# Designing a minibinder against a DUF3240 domain-containing protein

This site on a DUF3240 domain-containing protein from Pseudomonadota posed a problem of mixed chemistry. Leucines, alanines and a proline lay among arginines and glutamates, so a binder had to cover nonpolar surface while accommodating charges of both signs. All structures and binding outcomes here were computed, and none came from an experiment.

Target sequence: MTALSPLVCLVLLIPASAEDRVVDWLLEHPDRRIEFSVHRVAARGPLVQLQADDERVRGFAERVEVKLVLERELCLSLVSSLRVLLENVEGGYWMLPVEAFGTFGHLSRHELAQELA

Starting binder, 93 residues: SEIVEKLKKELLEILKKYKKDTQKIFIEKAEKGEEMSHEEFVEKLKKALDEFNEKSEKTAEKLKENGAERLYELVKKFMKQENEKYEATKALN

Computed backbone of the complex, before any changes:
């Protein structure tokens, strides 16, 4: 058992209209080392309600996936905050275990902690 | 060895505290904005970094003395990187 929380990948699936709010919030997060990626997806399913006229015609909703890798406890904390930020927004999240993490040029705090465990 | 394992555990606690201290400082700066000057922000980071450097160096030297030279080098690399990050932060206004 390691002394530090394991890493997970937190994935948010949110409406495109909520992208700027979430991105701005992440950029202002106290831990300025949050790295995340964003990409647009066409989405369908129970988490996605077709709202715009063009979405209803096409049968797919325009959504954004936001992915970030952090310690599990921090991800859970972010989800709690995001529930407040996004309380009226249709969307969801899931978390995936991260089997391994590393960087090519720098030694991350997580990599050092794993070496010390 | 049991000594090396004890030193590794000690370093993990030092690293954990460093993370907590710096995270708290960044939260405080975000909450206060311009009410906390850049100089005050940098000084708080410096104090956390100095504590980390002092404790980490001491423990890392013991790792080296006990044959864990690879771990020693990793700790020194991380310390160098954190000092560089501090200098970059200090240079921003």
């Amino acid at each position: 058992m390691t002394a530090l929380s394991p890493l997970v990948c937190l994935v948010l699936l949110i409406p495109a209209s909520a992208e700027d709010r979430v991105v701005d919030w992440l950029l202002e997060h106290p831990d300025r080392r949050i790295e995340f990626s964003v990409h647009r997806v066409a989405a369908r399913g129970p988490l996605v309600q077709l709202q715009a006229d063009d979405e209803r015609v096409r049968g797919f909703a325009e959504r954004v996936e936001v992915k970030l890798v952090l310690e599990r406890e921090l991800c859970l904390s972010l989800v709690s905050s995001l529930r407040v930020l996004l309380e009226n927004v249709e969307g969801g999240y899931w978390m995936l275990p991260v089997e391994a993490f590393g960087t090519f040029g720098h030694l991350s705090r997580h990599e050092l902690a794993q070496e010390l465990a | 060895s049991e000594i090396v394992e004890k030193l590794k555990k000690e370093l993990l606690e030092i690293l954990k505290k460093y993370k907590k201290d710096t995270q708290k400082i960044f939260i405080e700066k975000a909450e206060k904005g311009e009410e906390m000057s850049h100089e005050e922000f940098v000084e708080k980071l410096k104090k956390a970094l100095d504590e980390f450097n002092e404790k980490s160096e001491k423990t890392a030297e013991k790792l080296k003395e006990n044959g864990a030279e690879r771990l020693y080098e990793l700790v020194k690399k991380f310390m160098k990187q954190e000092n560089e990050k501090y200098e970059a932060t200090k240079a921003l206004n």

The starting binder met the target with helices 1 and 3. Each variant was made from, and compared with, the best design up to that point, which I call the working design. Target residues are labelled as such, and all others belong to the binder.

## The target's C-terminal helix and P30 loop

The first variant combined K8L and I27L in helix 1, where K8 had rested against target L116 and I27 against target P30. The pair was predicted to hurt binding badly. No reliable bound structure emerged, so contacts could not explain the loss or divide the blame.

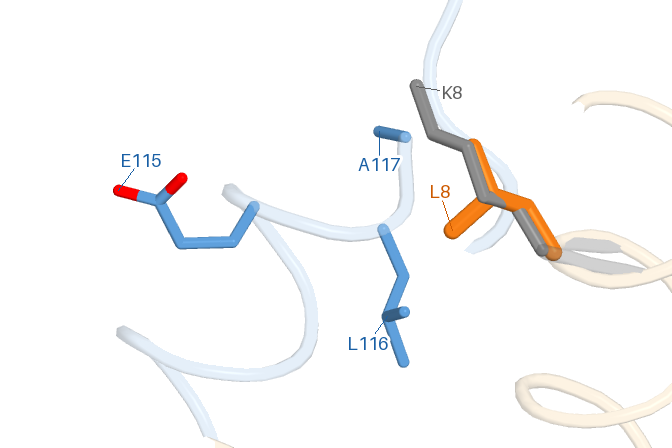
K8L overlaid on the earlier pose near target E115, L116 and A117, with the old side chain gray, the new one orange and target residues blue. Dashes in these pictures mark polar contacts in a single prediction; the text goes by what most predictions agree on, which may be fewer bonds.

K8F replaced the same lysine beside target L116, this time alone. Predicted affinity stood far below that of the working design, and again the binder could not be placed with confidence. Both hydrophobic replacements had fared poorly, which suggested that lysine's flexible stem and water-friendly tip suited this position.

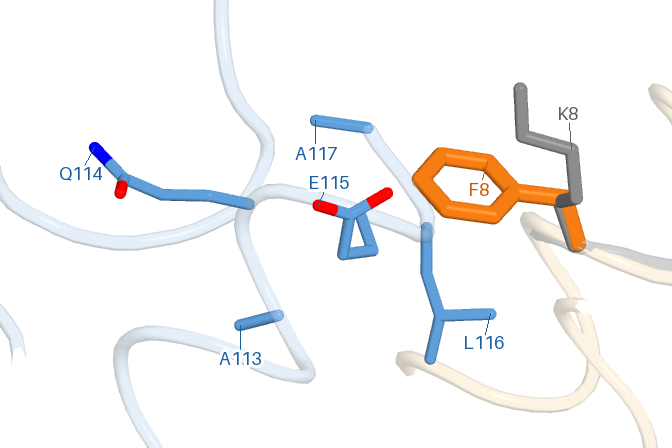
K8F laid onto the earlier pose, beside target A113 through A117.

F26H changed a helix 1 phenylalanine that had leaned on target R32. With it applied, modelled binding was maintained. The histidine only grazed target P30 and R33, and Q81 lost its hydrogen bond to target H106. Apparently neither that bond nor the phenyl ring was essential.

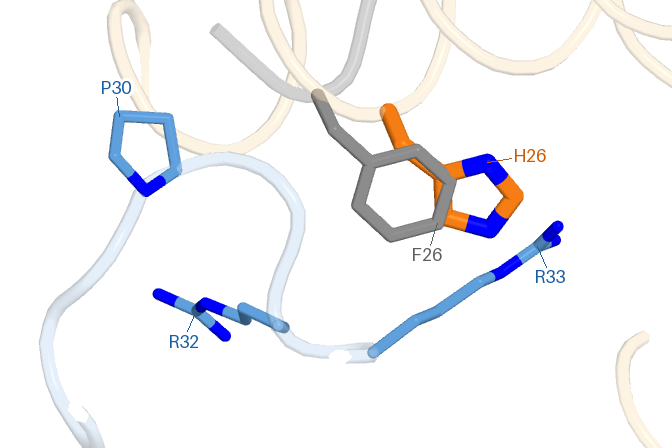
F26H with target P30, R32 and R33.

F26Q changed that position again, together with L71H in helix 3, where the leucine had touched target E115. The pair neither helped nor hurt predicted binding. Q26 scarcely reached target P30, H71 hydrogen-bonded to the backbone of target E115, and the bond from Q81 to target H106 again disappeared. Small gains and losses may have cancelled, and the start remained the working design.

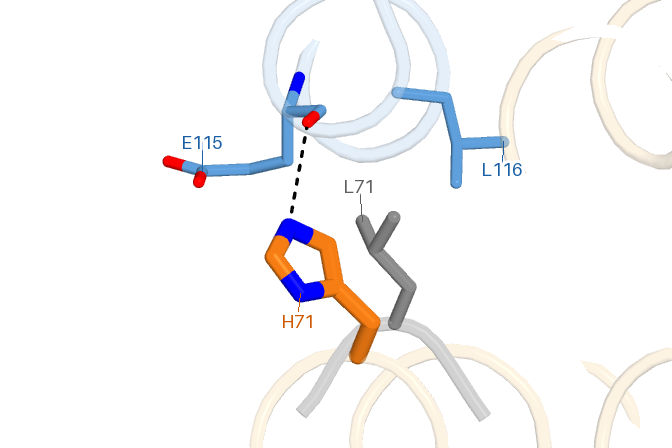
L71H beside target E115 and L116.

## Target R32, R33 and the surfaces facing helix 1

K85E reversed the charge of a helix 3 lysine that had sat close to target R33. Computed affinity stood far above that of the working design, and the substitution was carried forward. E85 formed salt bridges with target R32 and R33 and packed against the latter, so the likely cause was repulsion turning into attraction. Elsewhere, I27 reached target S77, and K29 and A30 met target P30, while F26 left target R32 and F78 left target S108.

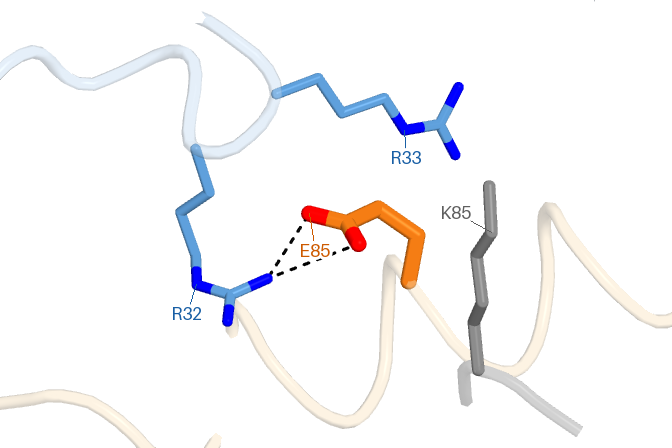
K85E with target R32 and R33.

K16E and F26I came together in helix 1. In the working design, K16 had hydrogen-bonded to the backbone of target T2 and touched target A3 and L4, while F26 lay on target P30 and D31. With both applied, predicted binding was enhanced, and this became the working design.

E16 only brushed the target, and I26 kept the ring's partners. T22 gained a hydrogen bond to target R109, Q23 gained one to target E71, and F78 returned to target S108, although E85 lost its salt bridge to target R33. Helix 1 may have seated better, but neither substitution could be credited alone.

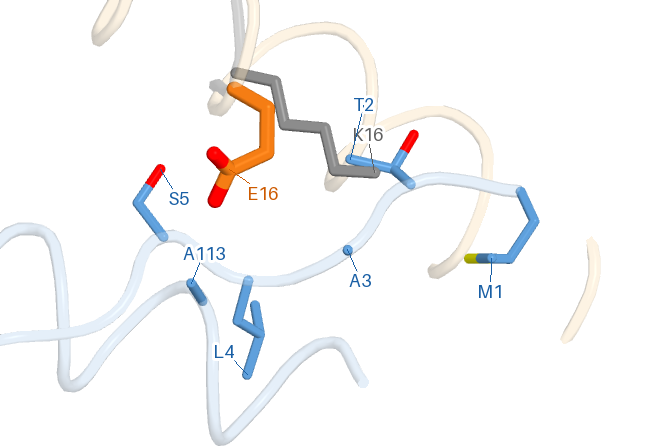
K16E with target M1 through S5 and A113.

A30W enlarged an alanine that had touched target P30, while E85D shortened the glutamate lying against target R33. Together they severely hurt modelled binding. W30 contacted target W25, H29 and P30, D85 made a salt bridge to target R33, and K19 hydrogen-bonded to target S5, but I26 lost target P30. These mostly added contacts did not explain the drop, though the bulky indole may have disturbed the fit.

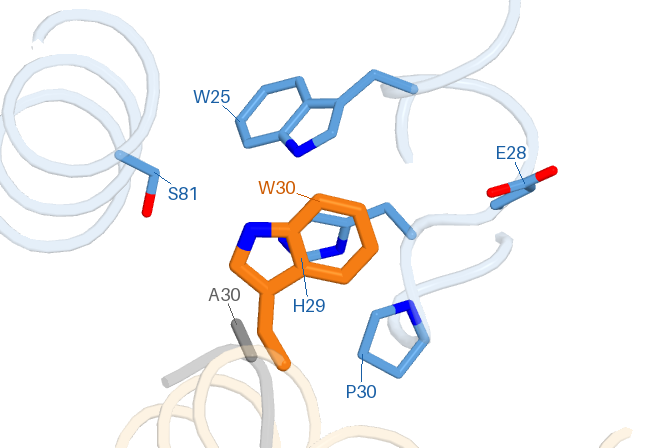
A30W among target W25, E28, H29, P30 and S81.

T89E altered a threonine late in helix 3 that had just grazed target R32. Predicted affinity stood level with that of the working design, so it was not kept. E89 formed a salt bridge with target R32, and E16 hydrogen-bonded to target S5. At the rim of an interface, an ion pair may do little more than repay the cost of displacing water.

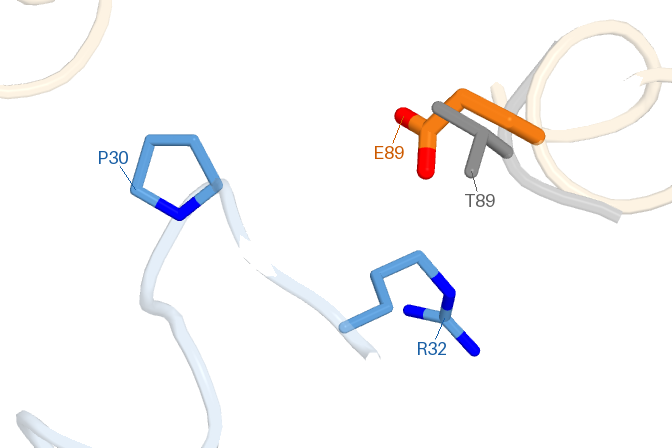
T89E near target P30 and R32.

## Helix 1 opposite target A113 and L116

L12V was paired with E13L. L12 had nestled against target A113, L116 and A117, whereas E13 had no consistent partner on the target. With these substitutions, computed binding was greatly reduced. V12 retained only target L116, L13 made no lasting contact, and Q23 lost its hydrogen bond to target E71. Valine, shorter than leucine and less comfortable in a helix, plausibly left the patch underfilled.

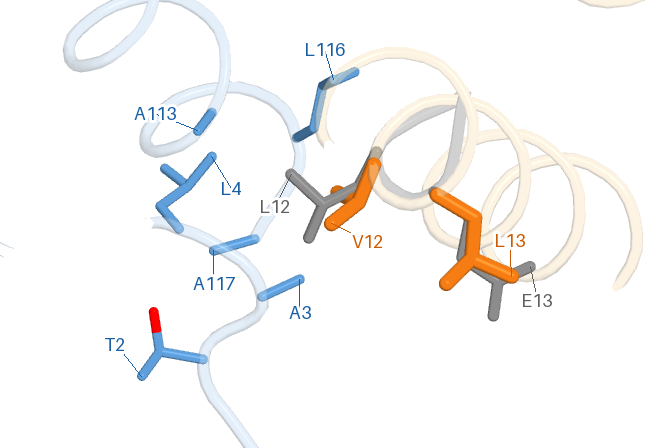
L12V and E13L with target T2 through L4, A113, L116 and A117.

Another variant changed the same packed leucine and unengaged glutamate, using L12V and E13H. This too was predicted to hurt binding badly. V12 again reached only target L116, and H13 found no steady partner. The links from K19 to target E71 and from Q81 to target H106 were lost. The shared valine was the likelier culprit, although both variants also removed E13.

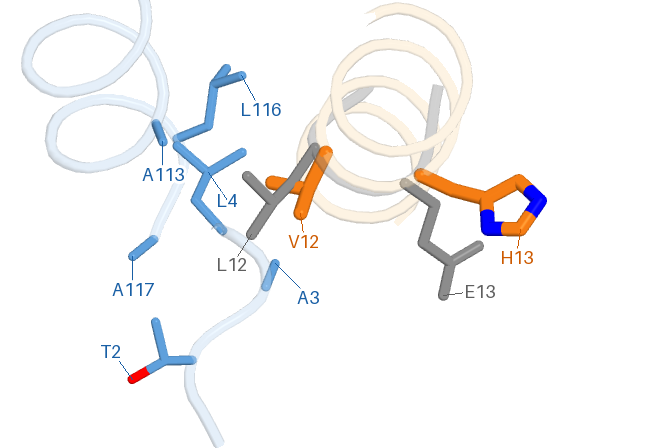
L12V and E13H near target A3, A113, L116 and A117.

## Helix 3 between target R33 and R109

E82Y replaced a helix 3 glutamate that had formed salt bridges with target R33 and R109. Modelled affinity fell far below that of the working design. The tyrosine hydrogen-bonded to the backbone of target R109, but K19 and T22 lost their contacts with that arginine, and L12 left target A113. Some new packing elsewhere apparently could not replace a negative charge between positive ones.

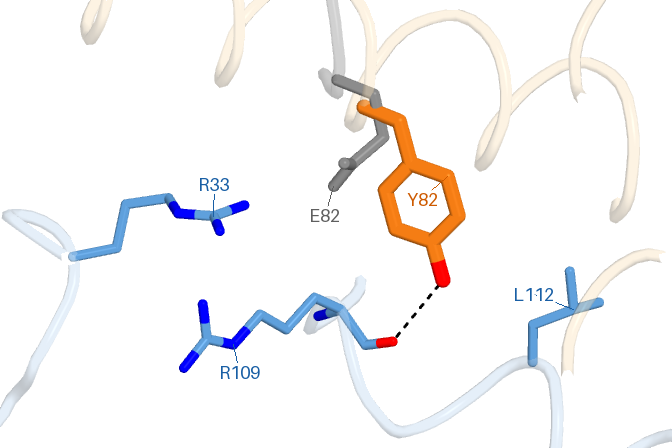
E82Y with target R33, R109 and L112.

I26M and E82Q changed the isoleucine on target P30 and D31 along with that same bridging glutamate. With both in place, predicted binding was sharply reduced. M26 kept only target D31, Q82 had no stable target contact, and T22 and Q23 lost their hydrogen bonds across the interface. Glutamine has nearly glutamate's shape, so the result pointed to charge, though the methionine may have contributed.

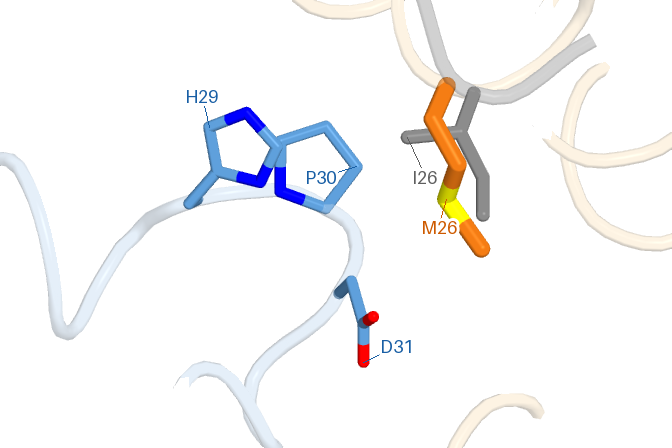
I26M beside target H29, P30 and D31.

E13K and E85K reversed the charges of the unengaged glutamate in helix 1 and the one resting on target R33. The combination hurt computed binding. K13 still lacked a steady partner, while K85 put a positive charge beside target R33. K19 lost its salt bridge to target E71, T22 its bond to target R109, and I26 its contact with target P30. Renewed repulsion at position 85 was the likely reason, consistent with K85E.

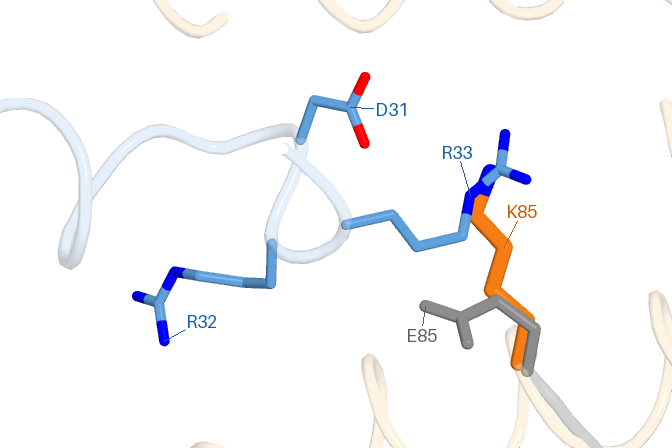
E85K with target D31, R32 and R33.

## The surface around target R109

K19A and Q81T shortened a side chain on each binding helix. K19 had paired with target E71 and lain against target R109, while Q81 had packed against and hydrogen-bonded to target H106 and L107, the latter through its backbone. Predicted affinity stood above that of the working design, and both substitutions were carried forward.

A19 still touched target R109, and T81 only skimmed target H106. Q23 and I27 gained packing on target L74, and F78 on target L107, while I26 left target P30. Smaller side chains may have allowed closer seating, or removing a positive charge beside target R109 may have helped. Neither substitution was tried alone.

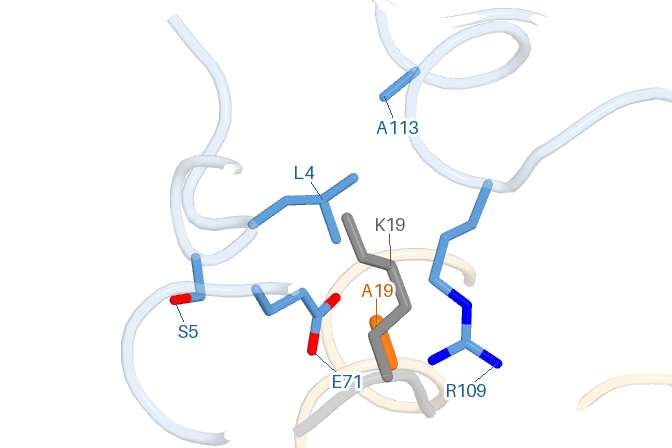
K19A with target L4, S5, E71, R109 and A113.

L15D put an aspartate in helix 1 where leucine had covered target L112 and A113. With it applied, modelled binding was greatly reduced. D15 formed a salt bridge with target R109, but the leucine's packing was gone, as were the T22 and Q23 hydrogen bonds and F78's contact with target L107. Placing a carboxylate in this nonpolar patch probably cost more than the ion pair returned.

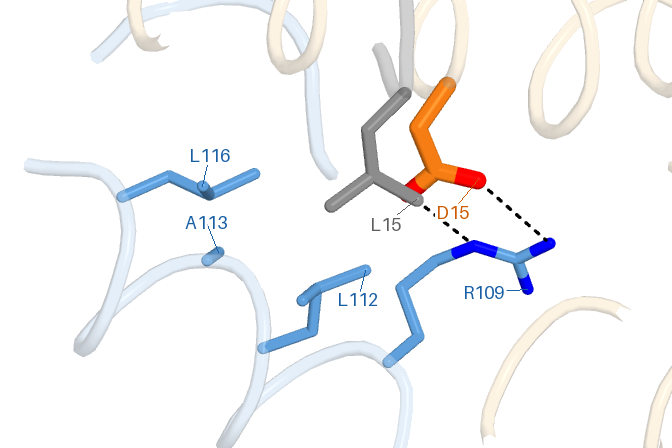
L15D among target R109, L112, A113 and L116.

E16V changed a residue touching target A3, and R70Q changed a helix 3 arginine paired with target E115. Together they neither helped nor hurt predicted binding and were not kept. V16 lay against target T2, A3 and L4, while Q70 made no persistent contact. Either both positions were tolerant, or the added packing offset the lost salt bridge.

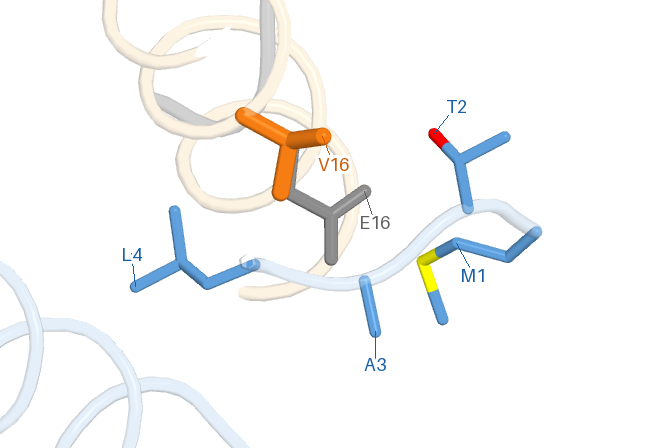
E16V beside target M1, T2, A3 and L4.

E16Q and A19P altered helix 1 residues that had touched target A3 and R109, respectively. Computed affinity stood far below that of the working design, and there was no dependable bound structure to inspect. Proline was the natural suspect, since it lacks the backbone NH needed in mid-helix, but its effect was not isolated.

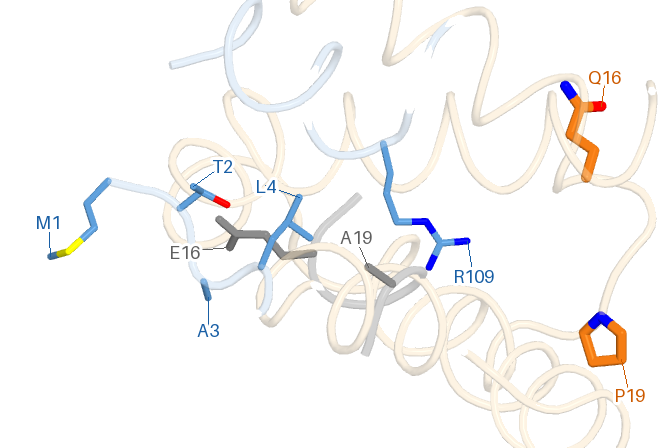
E16Q and A19P laid onto the earlier pose, with target M1 through L4 and R109.

F78Y added a hydroxyl to the helix 3 ring that had sat against target L107, S108, R109 and L112. Predicted binding was maintained, and the working design kept its phenylalanine. Y78 preserved the packing and hydrogen-bonded to target R109, but T22 and E82 lost their polar links to that arginine. The hydroxyl seemed merely to change the arginine's partners.

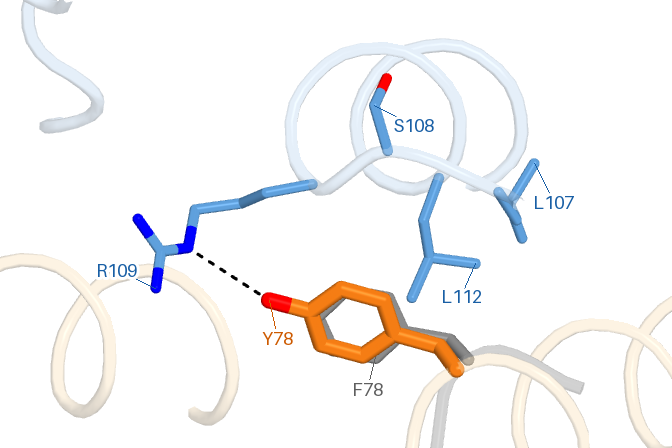
F78Y with target L107, S108, R109 and L112.

E82F replaced the glutamate bridging target R33 and R109, and L92D changed a residue in the binder's tail that had touched target R32. The pair severely hurt modelled binding. F82 packed against target R109, which lost its contacts with A19 and T22, and Q23 lost its bond to target E71. New salt bridges joined D92 to target R32 and E85 to target R109. These apparently could not make up for E82, although L92D may have carried its own cost.

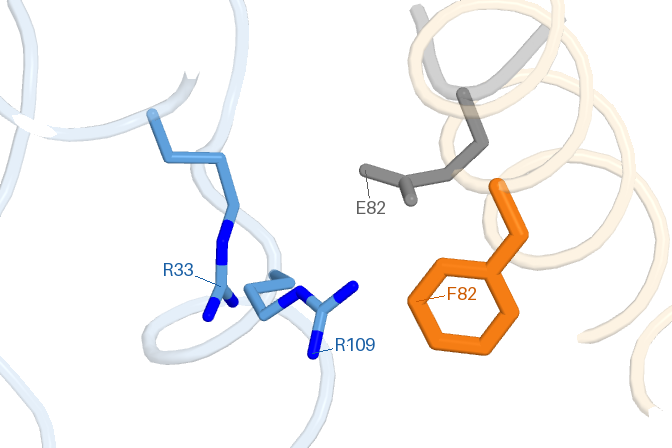
E82F with target R33 and R109.

## The interface as a whole

The best design in the series carried K16E, K19A, F26I, Q81T and K85E. Its predicted binding was far better than that of the start, and its interface was modelled with confidence.

Final sequence: SEIVEKLKKELLEILEKYAKDTQKIIIEKAEKGEEMSHEEFVEKLKKALDEFNEKSEKTAEKLKENGAERLYELVKKFMKTENEEYEATKALN

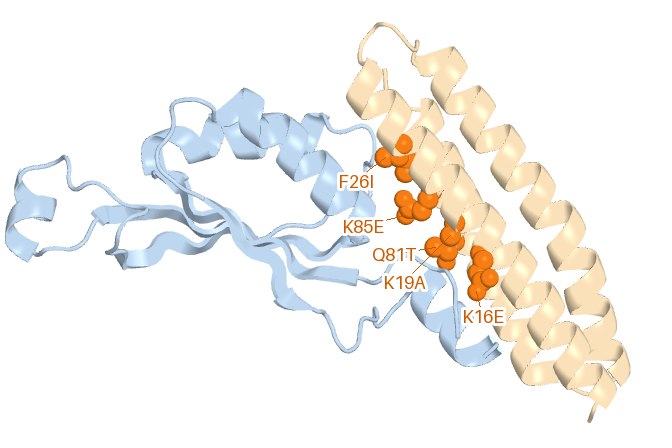
The whole final complex, with the target pale blue, the binder pale orange and side chains that differ from the start as orange spheres.

The predictions favored well-placed negative charge facing the target's arginines, with glutamate at position 82 between target R33 and R109 and glutamate at 85 beside target R33. They also favored nonpolar cover for the target's C-terminal helix: leucines at 12 and 15 over target L112, A113 and L116, and an aromatic ring at 78, where phenylalanine and tyrosine did equally well. Lysine was preferred at 8, beside target L116.

The best design also had hydrogen bonds from T22 to target R109 and from Q23 to target E71, along with small side chains at 19 and 81, which were favored as a pair. Positions 16 and 26 accepted several kinds of side chain, and an extra salt bridge from 89 brought no clear predicted gain.

The predictions argued against a neutral residue at 82, lysine at 85, aspartate at 15 and large hydrophobic residues at 8. On the less direct evidence of paired substitutions, they also disfavored valine at 12, proline at 19, and tryptophan at 30 combined with aspartate at 85. New contacts did not rescue modelled binding in any variant that gave up L12, L15 or E82.